Mutations in an antibody Fv directed at the tail terminator

The antibody covered a surface of the tail terminator protein where a cluster of acidic side chains lay beside a partly hydrophobic C-terminal stretch. All structures and binding effects described here were predicted by computation, not measured in a laboratory.

Target sequence: MTDIKARERSAERKEFLGALLTTAIEGGVNYWAQVVEYKWDCDEPYAVLVDCEEAEEDEPERLLVDLDVIARGINKIASGEVGFYNMGYEGDSNTRMLVLNRTNGTDDRLGDYDALDADAVVQVGLFGEIVFG

Starting design: VH: QVQLQQSGPRLVRPSQTLSLTCAISGDSITRARRAWSWIRQSPSRGLEWLGRTTVGGRGKNYYAVSVKSRITVNPDTSRNQFTLQLNSVTPEDTALYYCAREKLRPGDHYYFDYWGQGTLVTVSS VL: QSALTQPASVSGSPGQSITISCTGTSSDIGYYDSVSWYQQHPDKAPKVLLYDVSKRASGVSSRFSGSKSGNTASLTISGLQAEDQADYHCSSDSLDPLLVFGGGTKLTVL

Structure prediction before any mutation:
Amino acid sequence: MTDIKARERSAERKEFLGALLTTAIEGGVNYWAQVVEYKWDCDEPYAVLVDCEEAEEDEPERLLVDLDVIARGINKIASGEVGFYNMGYEGDSNTRMLVLNRTNGTDDRLGDYDALDADAVVQVGLFGEIVFG
Amino acid sequence: QVQLQQSGPRLVRPSQTLSLTCAISGDSITRARRAWSWIRQSPSRGLEWLGRTTVGGRGKNYYAVSVKSRITVNPDTSRNQFTLQLNSVTPEDTALYYCAREKLRPGDHYYFDYWGQGTLVTVSS
Amino acid sequence: QSALTQPASVSGSPGQSITISCTGTSSDIGYYDSVSWYQQHPDKAPKVLLYDVSKRASGVSSRFSGSKSGNTASLTISGLQAEDQADYHCSSDSLDPLLVFGGGTKLTVL
Repeated sequence: MTDIKARERSAERKEFLGALLTTAIEGGVNYWAQVVEYKWDCDEPYAVLVDCEEAEEDEPERLLVDLDVIARGINKIASGEVGFYNMGYEGDSNTRMLVLNRTNGTDDRLGDYDALDADAVVQVGLFGEIVFG
Repeated sequence: QVQLQQSGPRLVRPSQTLSLTCAISGDSITRARRAWSWIRQSPSRGLEWLGRTTVGGRGKNYYAVSVKSRITVNPDTSRNQFTLQLNSVTPEDTALYYCAREKLRPGDHYYFDYWGQGTLVTVSS
Repeated sequence: QSALTQPASVSGSPGQSITISCTGTSSDIGYYDSVSWYQQHPDKAPKVLLYDVSKRASGVSSRFSGSKSGNTASLTISGLQAEDQADYHCSSDSLDPLLVFGGGTKLTVL
């Protein structure tokens, strides 16, 4: 099998991950990042961020946030590998995100996600941990 | 420009605690995506990462397995510096000690982008 | 010590290209793109040359390039100059151990 097809995501999965990306970029990351490129209305949405602490440098690093970054972040949070707290919700934030991740957001009985959750997903997807905030 | 300036004693007796300080200028120890670490170098072992501290985010310390039971790395945000304490030293701990700044990369790993000048510490009676 | 394996020494003449290898395992270099390279002149602290396998640090000459294939990362120095004579160290950041260095390679410019 030399022609390996890239693992394809379902439309439902892409929609869930895309909504997390959009929520993070439009509401979550602005306190630590500048959004320098953003495409949301397509099958493969993405953003390019610059860390605000590096924005004044000659060639600041460009941080790509695509669906792979979002998936990596939500999966690590859902597994409990990276813990976090969102004060806007009672109960365990990791468990809430596990249920949302497992169901592509269709089971929100423990609460939906918000901009703080989406920001955590981006940071964990990029850096393996929450480094800002 | 970022500079790391090391200080501390160069001679330590066996069984005592080795303590070194690294002062940071041109950067803040509280900035995100930085970690602050100690590395040592000897002819027999080469470069050996000892441990790191972070202040941003969740503020975690990580230590190499070989020294984990004896090492502490502490940040001091008020003085913009960090310290190494290595307990119960033996002559095997004789080495050139460096502090360094680590920069966090996308993909959850670090590299050392600035190093201190080095401090040769001899453990001898 | 789960050190990365480097040749103890390499040599070359001015103007030539040389390559220094750094070999790990499928669970570190083979899996992660976290290899960094450091240059160390005698009695000086190391200085970063490359990170993320192939990215040059600020101010580093384009004569320095990096790559990896399988479990081996490579540093290539083209247009060798006398001031390139130094020790060269690779490192890899992986889950366990967190960070390791290679044994170092002494480059001699003849």

Residues were numbered sequentially along each chain, not by an antibody convention.

1. Heavy-chain R33E + R105Y replaced two arginines. Arg33, in CDR-H1, had formed salt bridges with target Asp51, Glu54 and Glu61 and rested against Phe127 and Phe132; Arg105, in CDR-H3, had also paired with target Glu61. The mutations seemed to hurt predicted binding severely, and no reliable pose emerged. A glutamate facing three carboxylates was probably repelled, although neither mutation was tested alone.

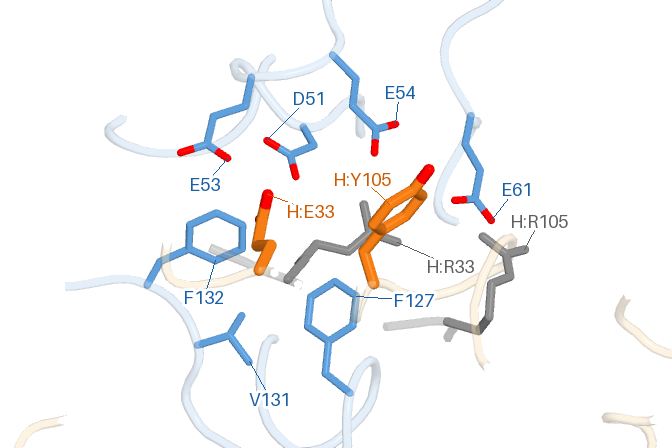
Heavy-chain R33E + R105Y laid onto the earlier pose, with old side chains gray, new ones orange, and target residues, including Asp51, Glu54 and Glu61, blue. Only one of the repeated predictions is pictured each time, with dashes for its possible hydrogen bonds; only those that persist from model to model count as bonds in the text.

2. Heavy-chain P106D altered a CDR-H3 proline that had lain against target Glu61 and Leu63. Following this mutation, predicted binding was far weaker than for the starting design. The antibody could not be placed with confidence. Aspartate may have both loosened the loop and repelled target Glu61.

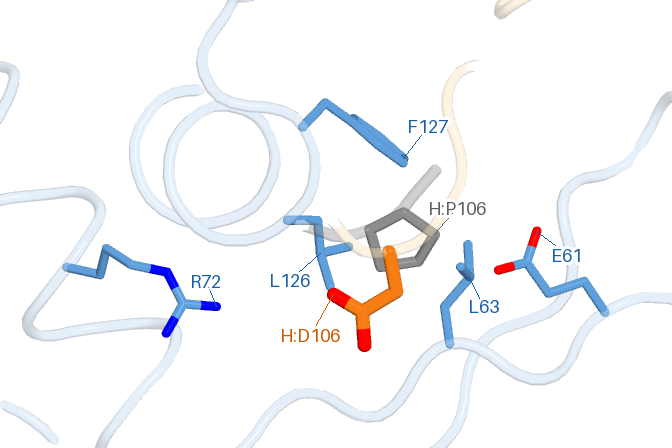
Heavy-chain P106D with target Glu61, Leu63, Leu126 and Phe127.

3. Heavy-chain R105M exchanged the arginine paired with target Glu61 for a flexible, uncharged side chain. It produced tighter predicted binding and was kept. Met105 only grazed target Glu61, Leu126 and Phe127, while heavy-chain Arg33 gained contact with target Val131. The old salt bridge perhaps had not repaid the cost of stripping water from its charges.

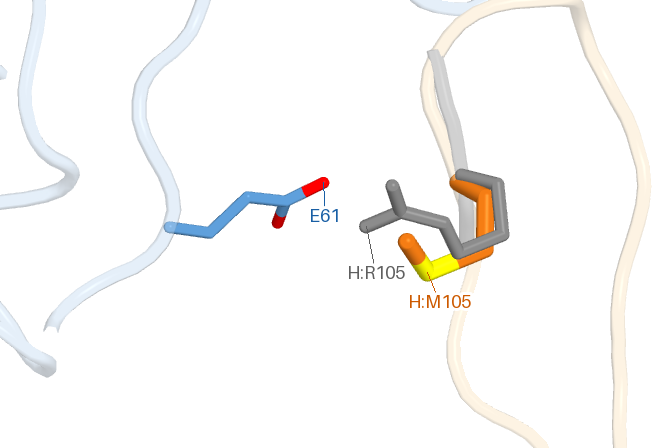
Heavy-chain R105M with target Glu61.

4. Heavy-chain D108F changed a CDR-H3 aspartate that had rested on target Phe127 and Gly128. The mutation appeared to impair modelled binding and was dropped. Phenylalanine touched the same two residues, suggesting that the ring added bulk without finding new partners.

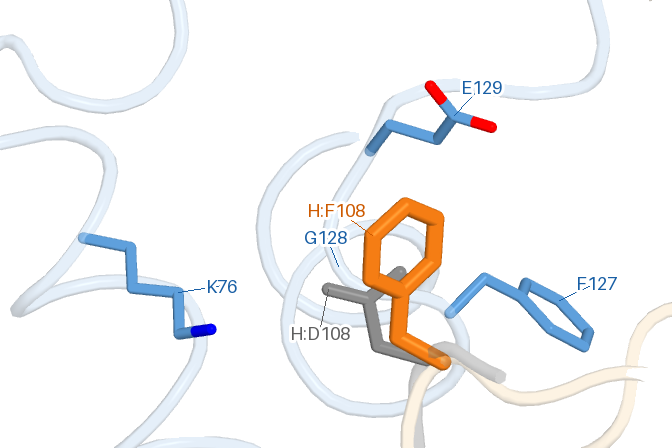
Heavy-chain D108F with target Lys76, Phe127, Gly128 and Glu129.

5. Heavy-chain G57S modified a CDR-H2 glycine that by then only brushed target Ile130 and Val131. Afterwards, the target was predicted to be bound better than by the best design so far, and serine was retained. Ser57 lightly touched target Ile130 and Gly133. Elsewhere, target Glu61 traded salt bridges with heavy-chain Arg33 and Lys103 for a hydrogen bond with light-chain Tyr51 and a salt bridge with light-chain Lys55. The benefit may therefore have been indirect.

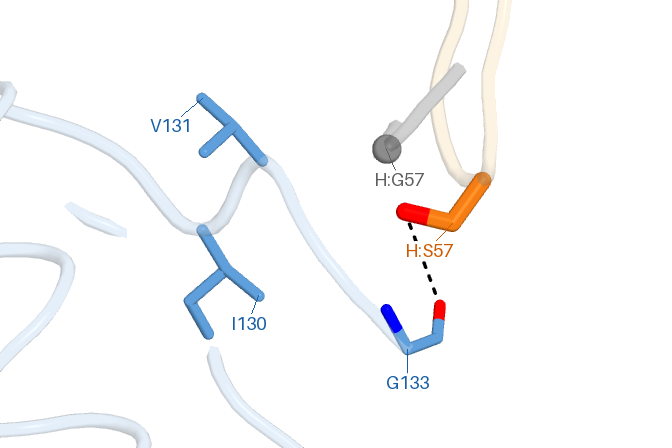
Heavy-chain G57S with target Ile130, Val131 and Gly133.

6. Heavy-chain A32V + light-chain Y32F changed a CDR-H1 alanine lying against target Phe132 and a CDR-L1 tyrosine without lasting target contact. The pair produced much weaker computed binding and was discarded. Val32 still met target Phe132, and the light-chain phenylalanine found no steady partner. Crowding by valine or loss of the tyrosine hydroxyl could have been responsible.

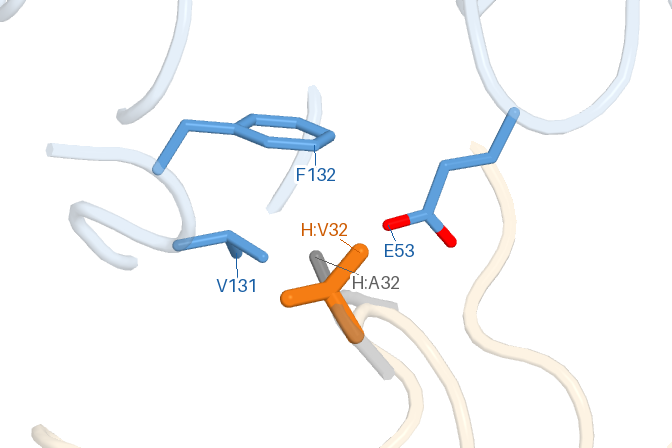
Heavy-chain A32V with target Glu53, Val131 and Phe132.

7. Heavy-chain S57G + P106Y removed the serine skimming target Ile130 and Gly133 and the proline resting on target Leu63. Together they seemed to damage predicted binding greatly, leaving no dependable pose. Besides the reversal of a favorable mutation, tyrosine may have been too large for the proline's site.

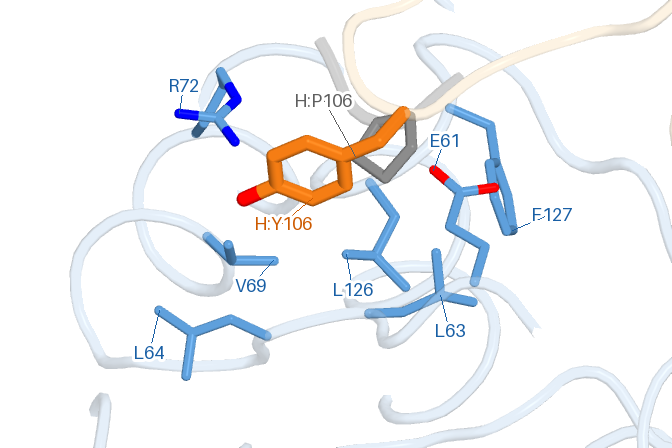
Heavy-chain P106Y with target residues including Glu61, Leu63 and Leu126.

8. Heavy-chain R34G + light-chain Y32F replaced a CDR-H1 arginine, then paired with target Glu54, and the noncontacting tyrosine. Following these mutations, binding was predicted to be far worse. Neither new residue engaged the target. Heavy-chain Ala32 gained a backbone hydrogen bond to target Glu53, but heavy-chain Asp108 left target Phe127 and Gly128 and approached the like-charged Glu129, and light-chain Lys55 lost its salt bridge. Glycine may have slackened the loop, though Y32F, shared with round 6, was also suspect.

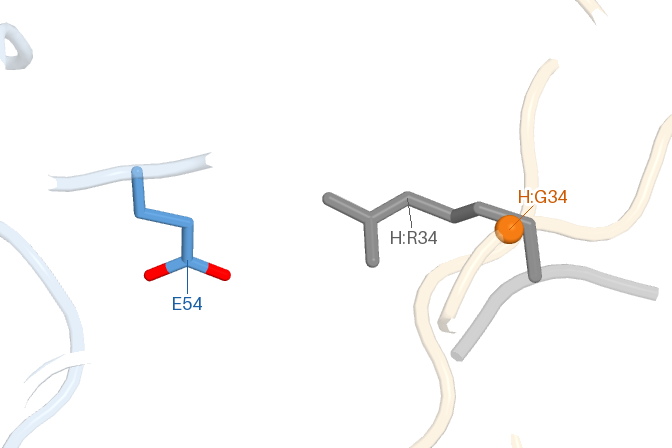
Heavy-chain R34G with target Glu54.

9. Heavy-chain S57D + H109Q altered the serine near target Ile130 and Gly133 and a CDR-H3 histidine with no stable target contact. The result was much weaker predicted binding, without a trustworthy pose. Aspartate may have been repelled by the target's C-terminal carboxylate, but its effect was not isolated.

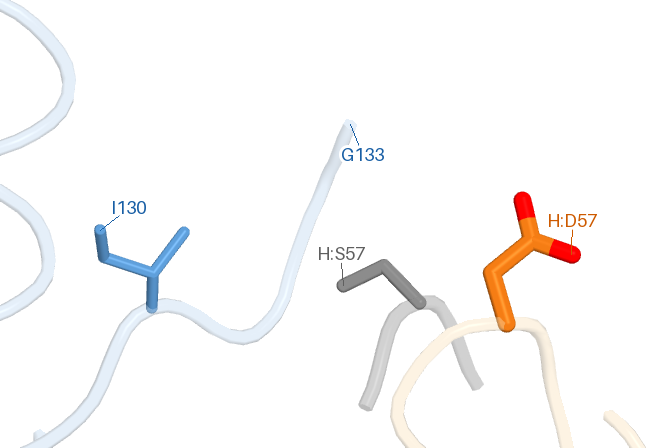
Heavy-chain S57D with target Ile130 and Gly133.

10. Heavy-chain R34L + K60R changed the arginine bridging to target Glu54 and a noncontacting CDR-H2 lysine. The pair seemed to matter little for predicted binding and was not adopted. Neither new residue held the target; heavy-chain Arg33 settled against target Asp51, and heavy-chain Asp108 again neared target Glu129. The lost salt bridge was apparently dispensable.

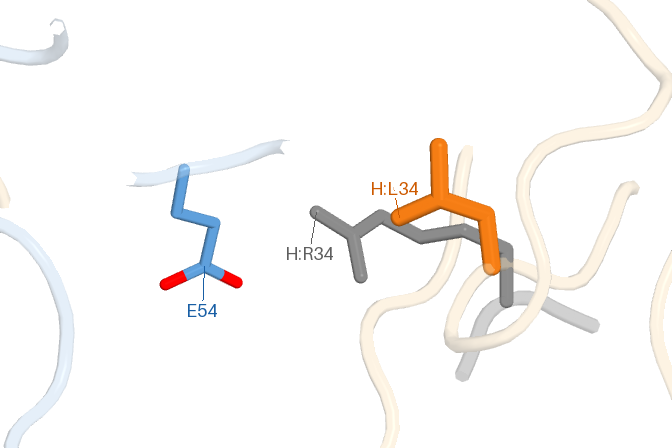
Heavy-chain R34L with target Glu54.

11. Heavy-chain R34L + D108N replaced that same arginine and the aspartate lying on target Phe127 and Gly128. Following these mutations, modelled binding surpassed that of the best design so far, and both were carried forward. Leu34 made no steady contact, Asn108 kept the aspartate's contacts, and heavy-chain Arg33 again pressed against target Asp51. Comparison with round 10 pointed to asparagine, which plausibly preserved the fit while removing a negative charge near target Glu129.

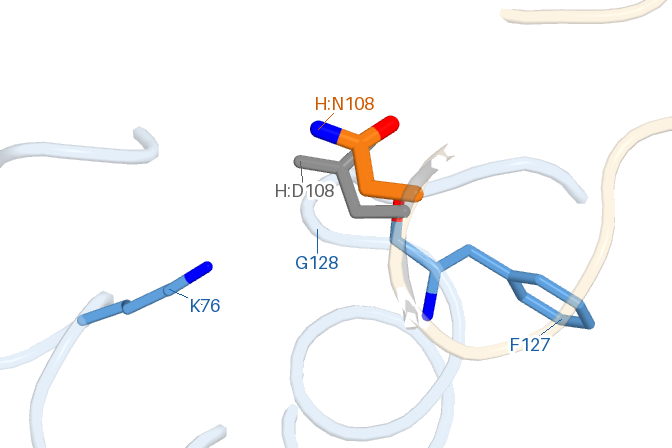
Heavy-chain D108N with target Lys76, Phe127 and Gly128.

12. Light-chain P97N changed a CDR-L3 proline with no persistent target contact. It produced weaker predicted binding and was set aside. Asn97 likewise stayed off the target, although heavy-chain Arg58 gained a salt bridge with target Glu129. The contacts did not explain the decline.

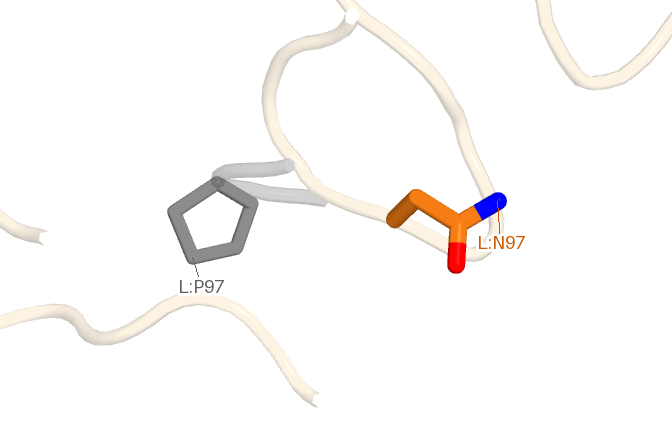
Light-chain P97N, with the old binder laid onto the new pose and no target residue close enough to draw.

13. Heavy-chain T54I + light-chain L95G altered CDR-H2 and CDR-L3 residues that had no regular contact with the target. The pair appeared to help computed binding and was kept. Neither new residue engaged the target, but heavy-chain Arg58 now lay against target Glu129 and Val131, forming a salt bridge with the glutamate. Loop repositioning may have helped, though the same bridge had not sufficed in round 12.

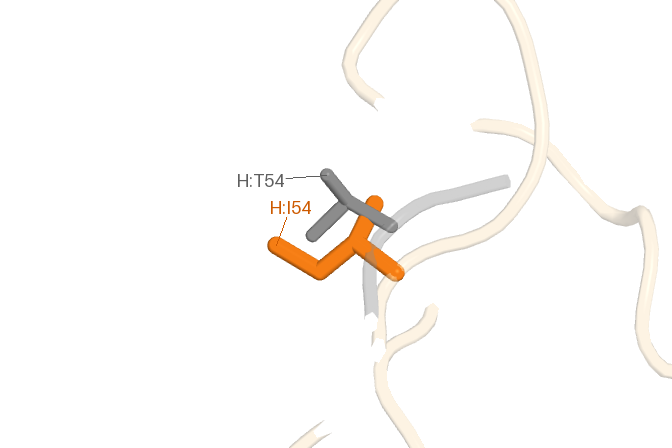
Heavy-chain T54I, with no target residue near enough to draw.

14. Heavy-chain M105R restored arginine where methionine had come to rest against target Glu61. After this reversal, the target was predicted to be bound less well, so methionine stayed. Heavy-chain Arg105 and Arg33 both formed salt bridges with Glu61, but light-chain Tyr51 lost its hydrogen bond and packing there, and heavy-chain Pro106 lost target Leu126. The added ion pairs apparently displaced more useful contacts.

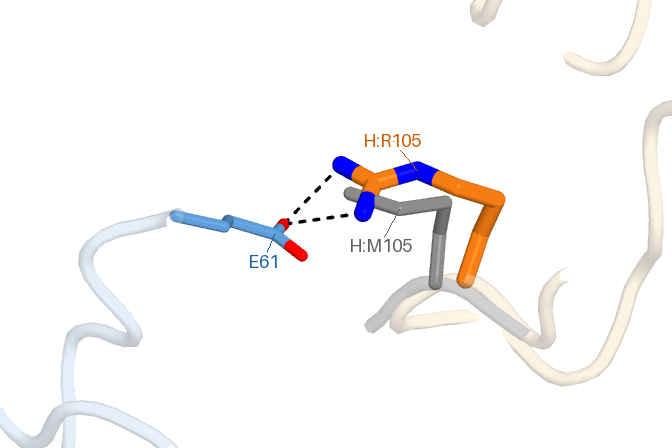
Heavy-chain M105R with target Glu61.

15. Heavy-chain V55F enlarged a CDR-H2 residue lacking steady target contact. It left predicted binding essentially unaltered and was not retained. Phenylalanine also found no partner, which probably explained its small effect, although light-chain Asp52 drew near the similarly charged target Glu61.

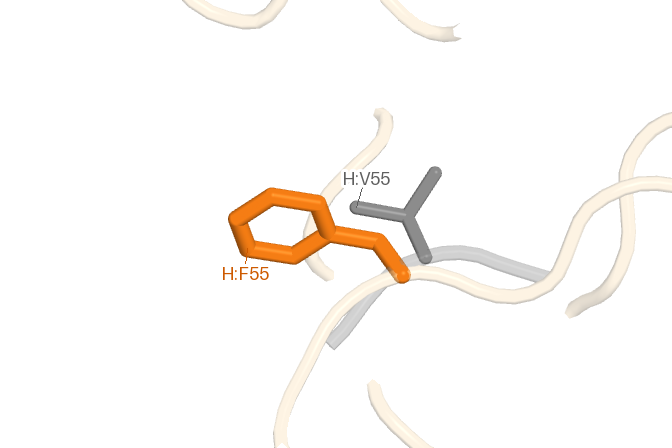
Heavy-chain V55F, with no target residue within drawing range.

16. Heavy-chain A32E + R58Y replaced the alanine touching target Val131 and Phe132 and the CDR-H2 arginine engaging target Glu129 and Val131. The pair seemed to hurt predicted binding and was rejected. Glu32 retained only target Phe132, Tyr58 lay on target Ile130 and Val131 without a salt bridge, and heavy-chain Arg31 lost its bridge to target Glu53. Adding an acid while removing a base probably suited this acidic surface poorly.

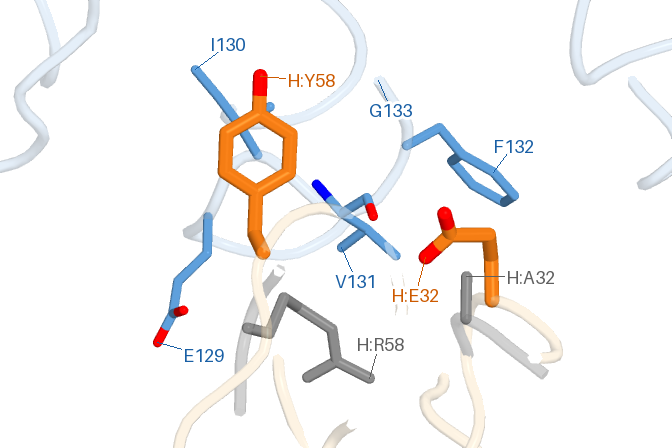
Heavy-chain A32E + R58Y with target Glu129 through Gly133.

The best design overall came from round 13 and carried heavy-chain R34L + T54I + G57S + R105M + D108N with light-chain L95G. Its predicted binding was far better than that of the starting design, and its interface was modelled with moderate confidence.

Final design: VH: QVQLQQSGPRLVRPSQTLSLTCAISGDSITRARLAWSWIRQSPSRGLEWLGRTIVGSRGKNYYAVSVKSRITVNPDTSRNQFTLQLNSVTPEDTALYYCAREKLMPGNHYYFDYWGQGTLVTVSS VL: QSALTQPASVSGSPGQSITISCTGTSSDIGYYDSVSWYQQHPDKAPKVLLYDVSKRASGVSSRFSGSKSGNTASLTISGLQAEDQADYHCSSDSGDPLLVFGGGTKLTVL

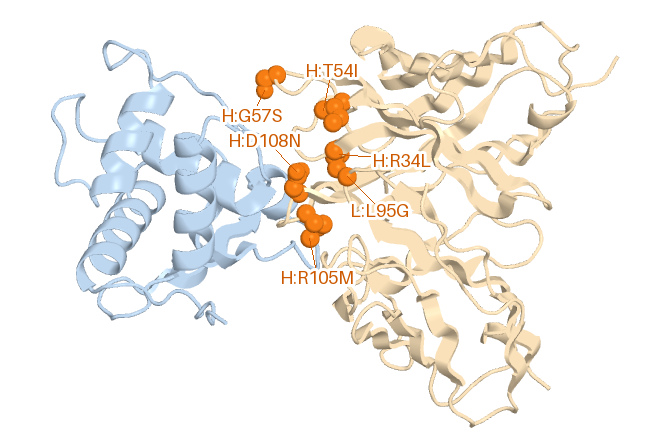
The final complex, with the target pale blue, the binder pale orange and side chains differing from the start as orange spheres.

The predictions favored basic side chains facing the target's acids: heavy-chain Arg31 at Glu53, Arg33 at Asp51 and Glu54, Lys103 at Glu54, and Arg58 at Glu129. More positive charge was not always preferred, since target Glu61 was best served by neutral heavy-chain Met105 alongside light-chain Tyr51 and Lys55.

On the hydrophobic patch, the favored design set small heavy-chain Ala32 against target Val131 and Phe132, and heavy-chain Arg33, Leu104 and the compact, neutral Asn108 against target Phe127. Heavy-chain Pro106 fitted against target Leu63 and Leu126, with heavy-chain Gly107 hydrogen-bonded to the latter's backbone. Serine was preferred at heavy-chain position 57.

The predictions argued against replacing heavy-chain Pro106 or light-chain Pro97, and against phenylalanine at heavy-chain position 108. On the weaker evidence of paired mutations, they also disfavored acids at heavy-chain positions 32, 33 and 57.